# Editing a nanobody against an HPt domain-containing protein from Planctomycetales

Target: MSELTVMRGYVYSSLGTDLDLGELVELFVSEIPARVAKLEEAWDSRDWDSLGRAAHQLKGAAGSYGFEELTPSLRKLDHSVRMEKPEEEIDEALAEARELCSRVRASGPE

Starting nanobody, numbered sequentially along the chain: QVQLVESGGGLVQAGDSLTLSCAASGRTENIPIVGWFRQHPGKEREFVASILFIFDTTYYADSVKGRFTISRDDVKNMVYLQMNSLKPEDTAVYYCAAVARRSEFSEGALELYWGQGTQVTVSS

Structure prediction before any mutation:
């Protein structure tokens, strides 16, 4: 399952083909654009506290819903904010996380 | 690891209200989502409502939107389904479900845990 969660540039949940779980996973996937927008809003306003909290929240959610492949990028973002890294490093981490989140899909590979 | 107990079902008249409860034990850190499903006689289980704890967002099936409300009480580890304006087609066994890891140490796969179900019967 986990080896197949990233296929042809898409990221899939490790929860697999359980139909009832699939519906719940789809609800999480549907939230991702709004959560990425919160990251971008916090960055645009240089609100580091909000950026760190939103990154931490999304990291926890990704792990809880079986999208563990998102965790390293979100951890890097969270860490870069918490350690007060240069803005360029925070921006690079945000760009990586945004790009990876854009590839998340609910349906698993076949 | 996670146990779910539904309560509050029963026989009511069309137009009545009813509140279902889902009590969870052993769950505190490992349940990011709780949902309600129902099974009509002879049919597959269908989604009714859910709450995503991490985002604190709620979702409803179209057939119940505006009539049902899901909510939670984190202190009591309870999730509720308030059902208003009940119709005969709401008659079903209602199940509480939660997503959690099989192991507290985050080493197992995510699984759905189900309660035993509670019967709701709405008569005309």
């Amino acid at each position: 399952m986990s080896e197949l969660t990233v296929m042809r540039g898409y990221v899939y949940s490790s929860l697999g083909t359980d139909l009832d779980l699939g519906e719940l996973v789809e609800l999480f996937v549907s939230e991702i654009p709004a959560r990425v927008a919160k990251l971008e809003e916090a960055w645009d306003s240089r609100d580091w506290d909000s950026l760190g909290r939103a990154a931490h929240q999304l990291k926890g959610a990704a792990g809880s819903y079986g999208f563990e492949e998102l965790t390293p990028s979100l951890r890097k973002l969270d860490h870069s904010v918490r350690m007060e890294k240069p803005e360029e490093e925070i921006d690079e981490a945000l760009a990586e996380a945004r790009e990876l989140c854009s590839r998340v899909r609910a349906s698993g590979p076949e | 690891q996670v146990q779910l107990v539904e309560s509050g079902g029963g026989l009511v008249q069309a137009g009545d209200s009813l509140t279902l409860s889902c009590a969870a034990s052993g769950r505190t850190e490992n349940i990011p989502i709780v949902g309600w499903f129902r099974q009509h006689p002879g049919k597959e289980r269908e989604f009714v409502a859910s709450i995503l704890f991490i985002f604190d967002t709620t979702y409803y099936a179209d057939s119940v939107k505006g009539r049902f409300t899901i909510s939670r009480d984190d202190v009591k580890n309870m999730v509720y389904l308030q059902m208003n304006s009940l119709k005969p087609e709401d008659t079903a066994v209602y199940y509480c479900a939660a997503v959690a890891r099989r192991s507290e140490f985050s080493e197992g796969a995510l699984e759905l845990y189900w309660g035993q179900g509670t019967q709701v019967t709405v008569s005309s």

All structures and outcomes here are computed predictions, not measurements.

## Trial 1: L52I+Y59N

What does L52I+Y59N do in CDR2? Predicted binding is about unchanged, so the parent sequence, the best design so far, stays. Binder Leu52 lies against target Leu27 and Tyr65, whereas isoleucine only grazes Tyr65. Binder Asn59 keeps tyrosine's contact with target Leu27 but loses the hydrogen bond to Glu31. These contacts seem dispensable in the starting pose.

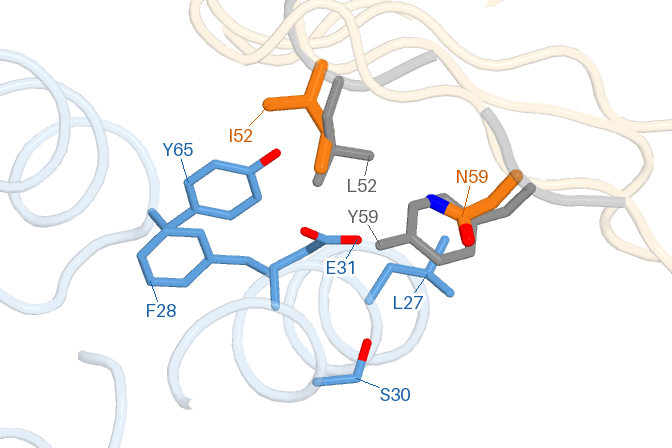
L52I+Y59N near target Leu27, Glu31 and Tyr65, with old side chains gray, new ones orange and target residues blue. The close-ups each come from a single predicted structure, whose polar contacts are dashed; the text goes by what most predictions agree on, which may be fewer bonds.

## Trial 2: P32L+I33L+V99I

How does P32L+I33L+V99I fare? Predicted binding is greatly improved, and this becomes the parent sequence. In CDR1, Leu32 keeps proline's contact with target Ser64 but gives up Tyr65, including a backbone hydrogen bond. Binder Leu33 still meets target Leu24 and Tyr65. In CDR3, the longer Ile99 touches target Leu15, where valine touched Leu21.

The pose also shifts: framework Arg45 reaches target Asp20, binder Leu52 trades target Leu27 for Ala61, and binder Ile54 leaves target Gln57 and Ala61. A better overall fit is plausible, but no single edit can take the credit.

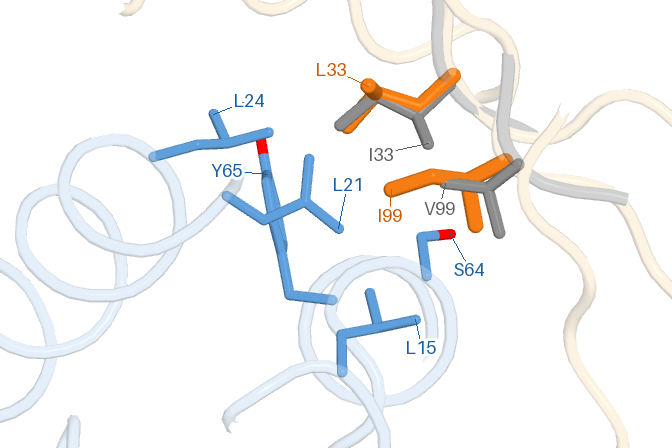
I33L and V99I near target Leu15, Leu21, Leu24, Ser64 and Tyr65, with the old binder laid onto the new pose.

## Trial 3: I99S+G108L

What follows from I99S+G108L in CDR3? The variant is far less likely to bind, by the model, and cannot be placed reliably. Small, polar serine replaces the isoleucine against target Leu15, while leucine replaces a glycine that skims target Glu68. Lost hydrophobic contact could be responsible, though the edits are not separated.

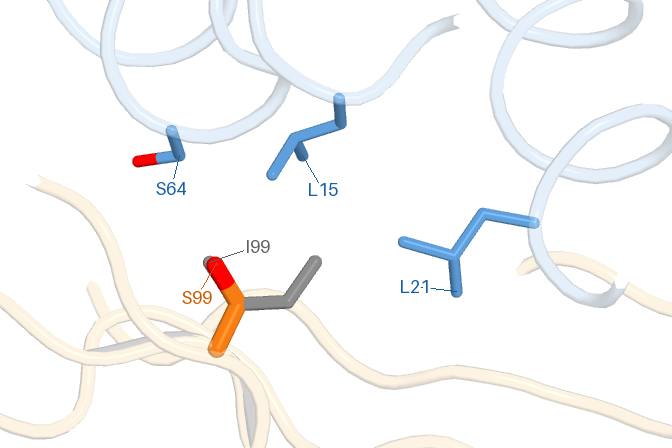
I99S near target Leu15, Leu21 and Ser64, with the variant laid onto the parent's pose.

## Trial 4: L110V+L112D

And L110V+L112D, further along CDR3? Predicted binding is sharply reduced, and the pose is uncertain. In the parent sequence, these leucines cover target Leu15 and Leu21, respectively. Valine has less reach, and aspartate brings negative charge to a greasy patch near target Asp18. Either could do harm.

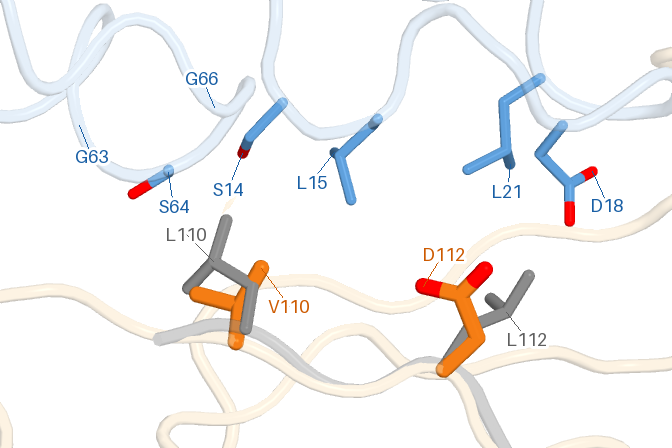
L110V+L112D near target Leu15, Asp18 and Leu21, with the variant laid onto the parent's pose.

## Trial 5: L33I+L110I

What happens with L33I+L110I? It comes out far behind in the prediction. Binder residue 33 keeps target Tyr65 but exchanges Leu24 for Ser64, and binder Tyr59 also loses Leu24. Binder Ile110 still touches target Leu15. These modest changes hardly explain so large a drop, though isoleucine's branch beside the backbone may fit poorly.

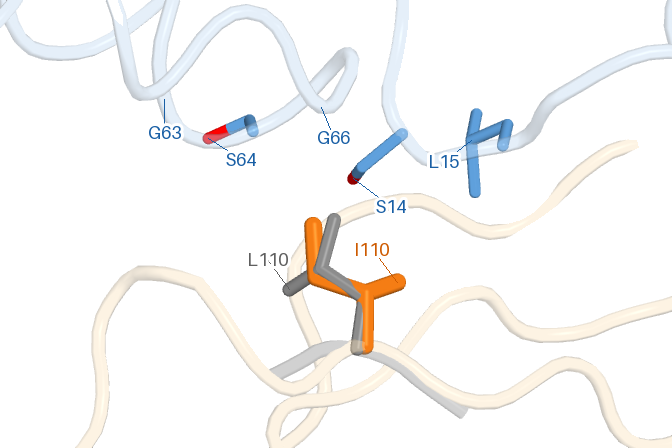
L110I near target Ser14, Leu15, Gly63, Ser64 and Gly66.

## Trial 6: L112V

How does L112V do alone? It is predicted to bind better and becomes the parent sequence. The smaller valine retains leucine's contact with target Leu21. Elsewhere, binder Leu33 gains target Ser64, while binder Phe37 and Tyr59 lose target Asp20 and Leu24, respectively. The contacts offer no clear reason for the gain.

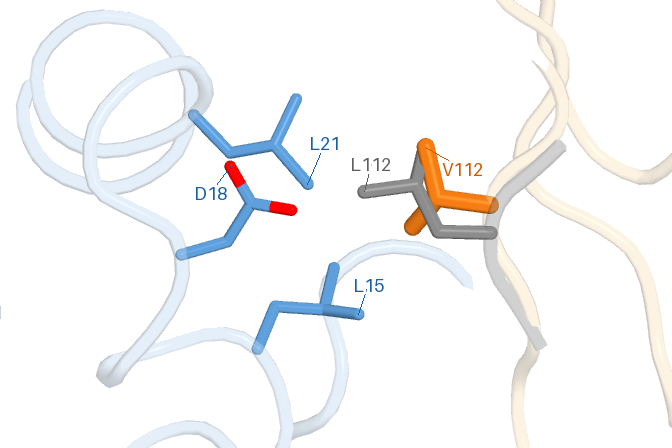
L112V near target Leu15, Asp18 and Leu21.

## Trial 7: T57Y

What does T57Y bring to CDR2? Predicted binding is reduced. Binder Thr57 has no lasting contact, whereas tyrosine forms a hydrogen bond to target Gln57. However, binder Tyr59 loses target Phe28, and the new bond may not repay that disturbance.

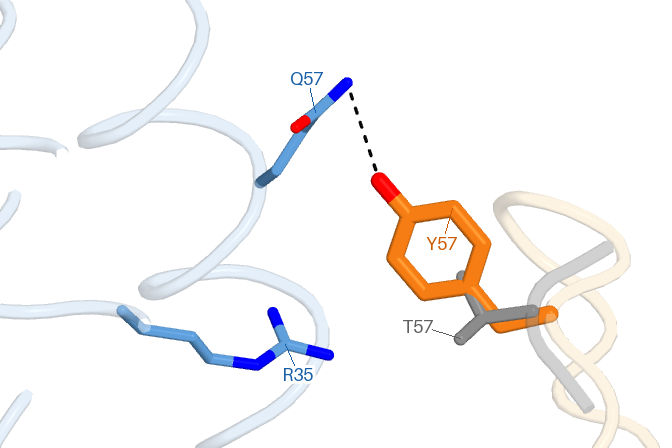
T57Y near target Arg35 and Gln57.

## Trial 8: T57A

And T57A at the same position? This variant is also predicted to bind worse. Neither threonine nor alanine holds a steady contact. Binder Tyr59 gains a hydrogen bond to target Arg35 but again loses Phe28. Since larger and smaller replacements share that loss, threonine may help position Tyr59.

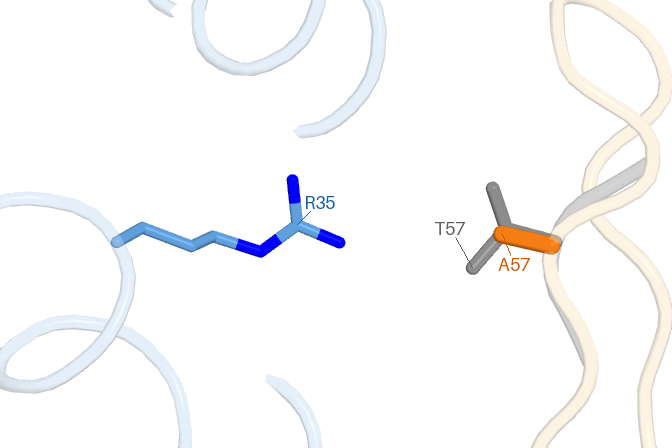
T57A near target Arg35.

## Trial 9: Y59K+A109P+L110G

Where does Y59K+A109P+L110G land? It falls far behind in the prediction. Binder Tyr59 spans target Leu27, Phe28 and Tyr65 and hydrogen-bonds to Glu31. Lysine keeps only Leu27 and adds a salt bridge to Glu23. In CDR3, Pro109 meets target Leu15 and Glu68, where alanine had no stable contact, while Gly110 swaps leucine's Leu15 contact for a backbone hydrogen bond with target Ser64.

The pose shifts, and framework Phe37 and Arg45 leave target Leu21 and Asp20, respectively. The new contacts probably cannot replace the large side chains removed.

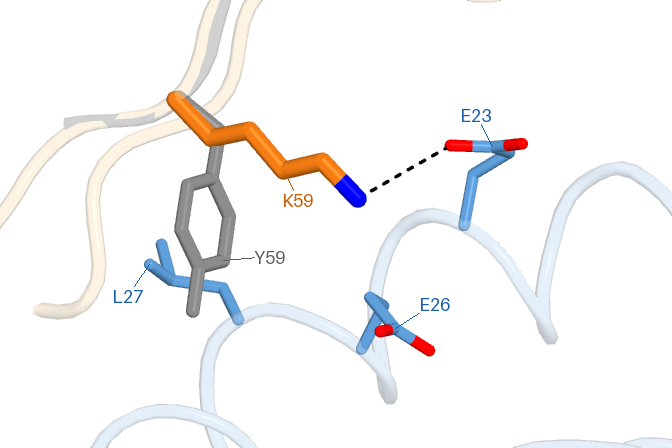
Y59K near target Glu23, Glu26 and Leu27, with the old binder laid onto the new pose.

## Trial 10: L33I+F53L

What comes of L33I+F53L? Predicted binding is improved, making this the parent sequence. Binder residue 33 touches target Ser64 and Tyr65 before and after, and CDR2 residue 53 has no steady contact either way, so the contacts leave the gain unexplained. L33I's presence here casts suspicion on L110I in trial 5, although the backgrounds differ.

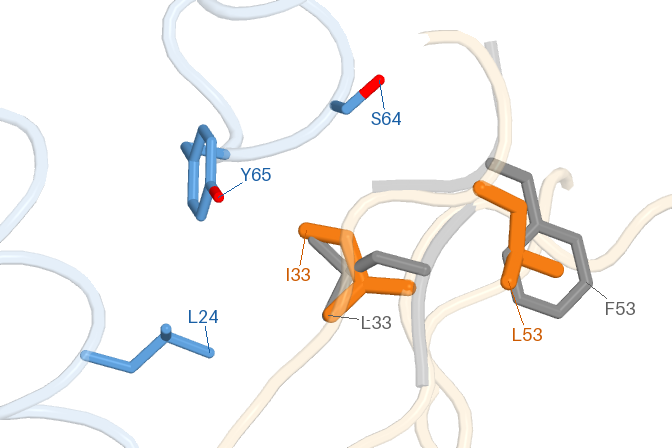
L33I+F53L with target Leu24, Ser64 and Tyr65.

## Trial 11: L52V+Y59F

What is the effect of L52V+Y59F? The design is much less likely to bind, by the model. Binder Val52 touches target Tyr65 instead of Ala61. Lacking tyrosine's hydroxyl, binder Phe59 cannot hydrogen-bond to target Glu31, and it also loses Leu24, Leu27 and Phe28. The hydroxyl may anchor the ring in this pose, unlike the more forgiving starting one, but L52V could share the blame.

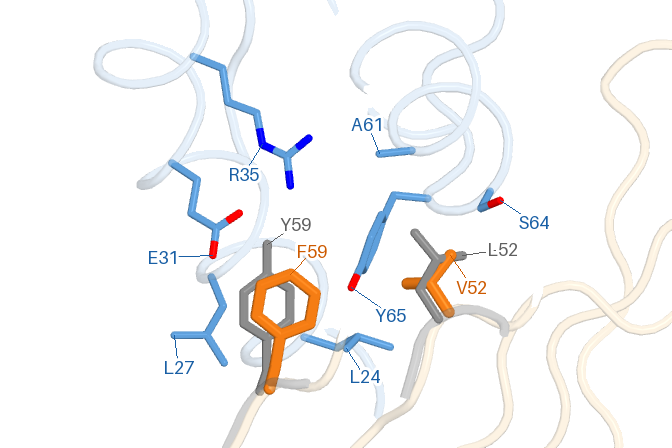
L52V+Y59F near target Leu24, Leu27, Glu31, Ala61 and Tyr65.

## Trial 12: V112L

What does the reversal V112L do? Predicted binding is essentially unchanged, and valine stays. Both side chains touch target Leu21, which binder Ile99 now also reaches. Valine's earlier advantage therefore seems to depend on the surrounding sequence.

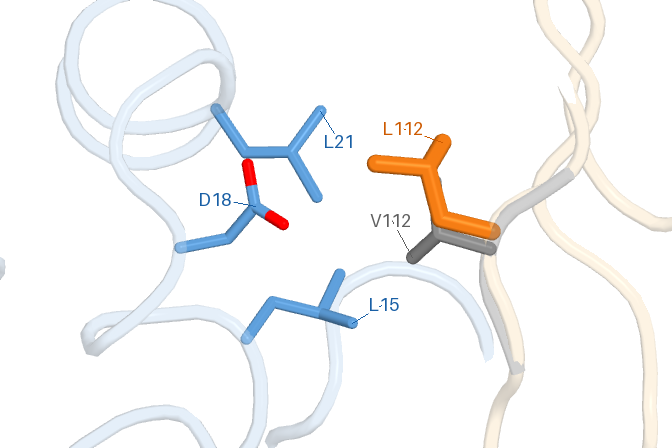
V112L near target Leu15, Asp18 and Leu21.

## Trial 13: G108I

How does G108I compare? It comes out about level in the prediction and is not carried forward. Like glycine, isoleucine only brushes target Glu68. This tolerance of bulk suggests that I99S was the costlier edit in trial 3, though that trial placed leucine here.

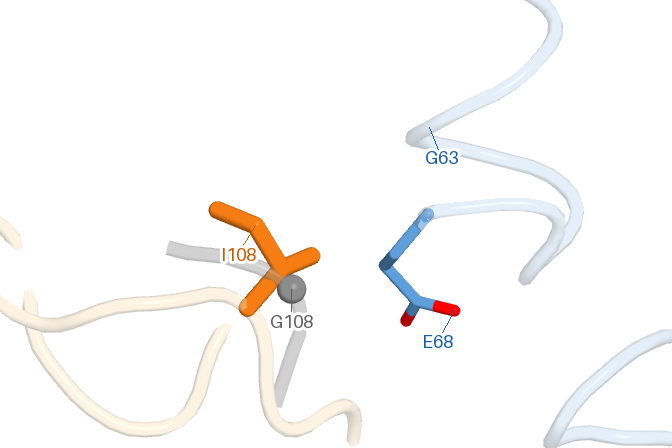
G108I near target Gly63 and Glu68.

## Trial 14: L32P

What about the reversal L32P? It is predicted to bind worse. Proline still touches target Ser64. Binder Ile99 even gains target Leu21, and binder Arg101 gains a salt bridge to target Glu68 and a hydrogen bond to the Gly63 backbone. This isolates a preference for leucine over proline, perhaps through CDR1 shape, which the contacts do not explain.

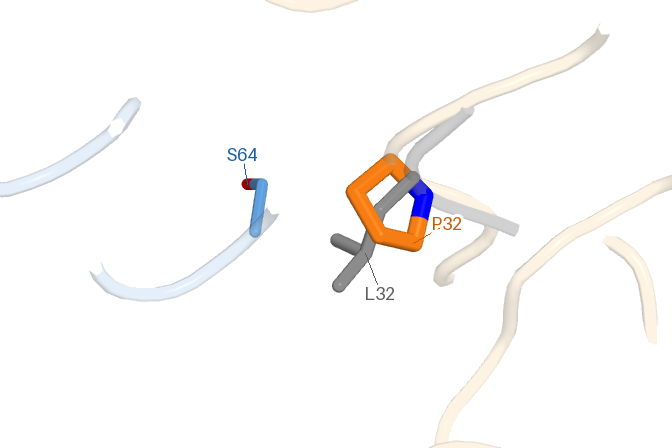
L32P beside target Ser64.

## Trial 15: S50F

How does S50F play out in CDR2? Predicted binding is reduced. Serine scarcely reaches target Leu24, while phenylalanine settles against Leu24, Leu27 and Tyr65. That suits this hydrophobic surface chemically, but binder Tyr59 loses target Phe28 and Tyr65. The new ring may be crowding out a more useful one.

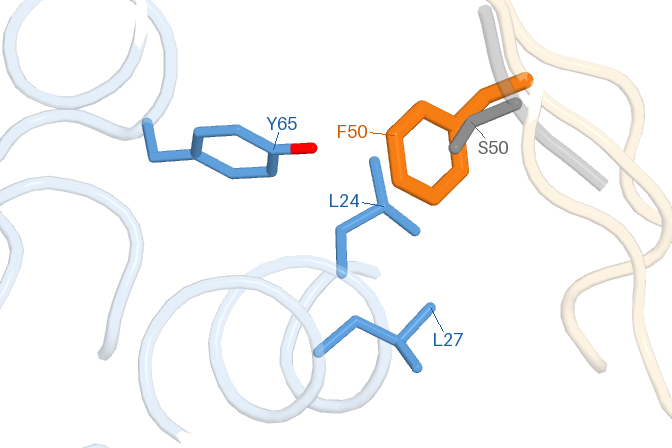
S50F near target Leu24, Leu27 and Tyr65.

## Trial 16: L32S+L52Q+G108K

What does L32S+L52Q+G108K yield? It comes out behind in the prediction. Binder Ser32 retains little of leucine's contact with target Ser64. Binder Gln52 hydrogen-bonds to that serine but gives up leucine's contact with target Ala61. Binder Lys108 rests against target Glu68, which glycine only skimmed. Replacing leucines with polar residues may cost more than these additions return.

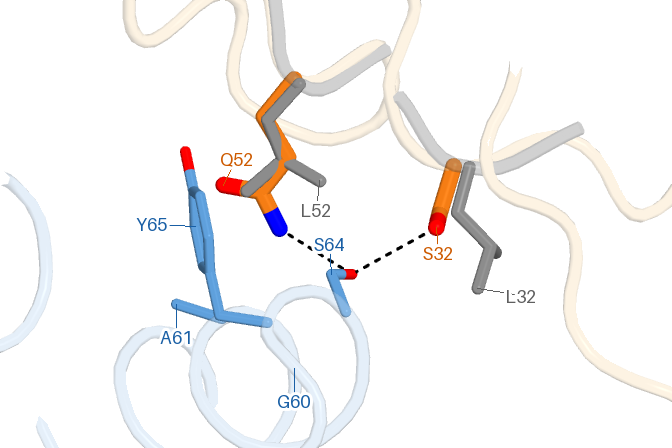
L32S and L52Q near target Gly60, Ala61, Ser64 and Tyr65.

## What this target wants from a binder

The best design comes from trial 10 and is predicted to bind far better than the start, with a confidently modelled interface. It carries P32L+F53L+V99I+L112V, with residue 33 back to isoleucine.

Final sequence: QVQLVESGGGLVQAGDSLTLSCAASGRTENILIVGWFRQHPGKEREFVASILLIFDTTYYADSVKGRFTISRDDVKNMVYLQMNSLKPEDTAVYYCAAIARRSEFSEGALEVYWGQGTQVTVSS

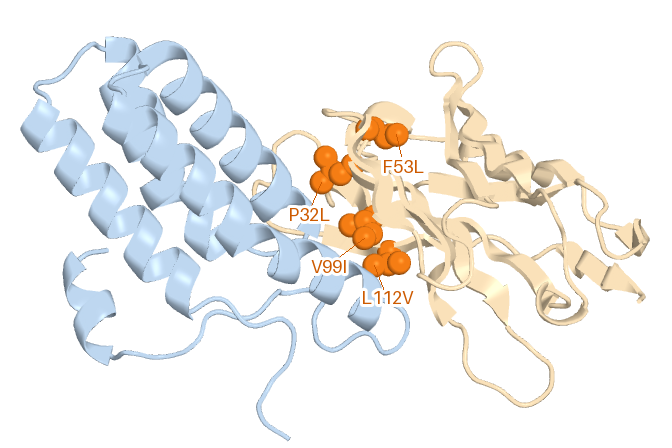
The whole final complex, with the target pale blue, the binder pale orange and side chains that differ from the start as orange spheres.

The predictions favor aliphatic side chains over the target's exposed leucines: binder Ile99 and Leu110 on Leu15, and valine or leucine at binder position 112 on Leu21. They also favor binder Leu32 and Ile33 against the target's Ser64–Tyr65 patch, and binder Leu52 against target Ala61. Binder Tyr59 appears central, laying its ring across target Leu24, Leu27, Phe28 and Tyr65 while hydrogen-bonding to Glu31. Keeping binder Ser50 small and retaining Thr57 seems to protect that arrangement.

Other contacts are modelled but untested by edits. Framework Phe37, Phe47 and Trp114 lie along the target's Asp20–Leu27 stretch, and binder Phe55 meets target His56, Gln57 and Gly60. Binder Arg45 and Glu107 form salt bridges with target Asp20 and Arg75, respectively.

The predictions disfavor proline at binder position 32 and bulk at 50. They also disfavor variants that put polar residues at 32, 52, 99 or 112, or replace Leu110 or, in the final pose, Tyr59, although that evidence comes from combined edits. An added hydrogen bond or salt bridge is no guarantee of better predicted binding when it disturbs the existing fit.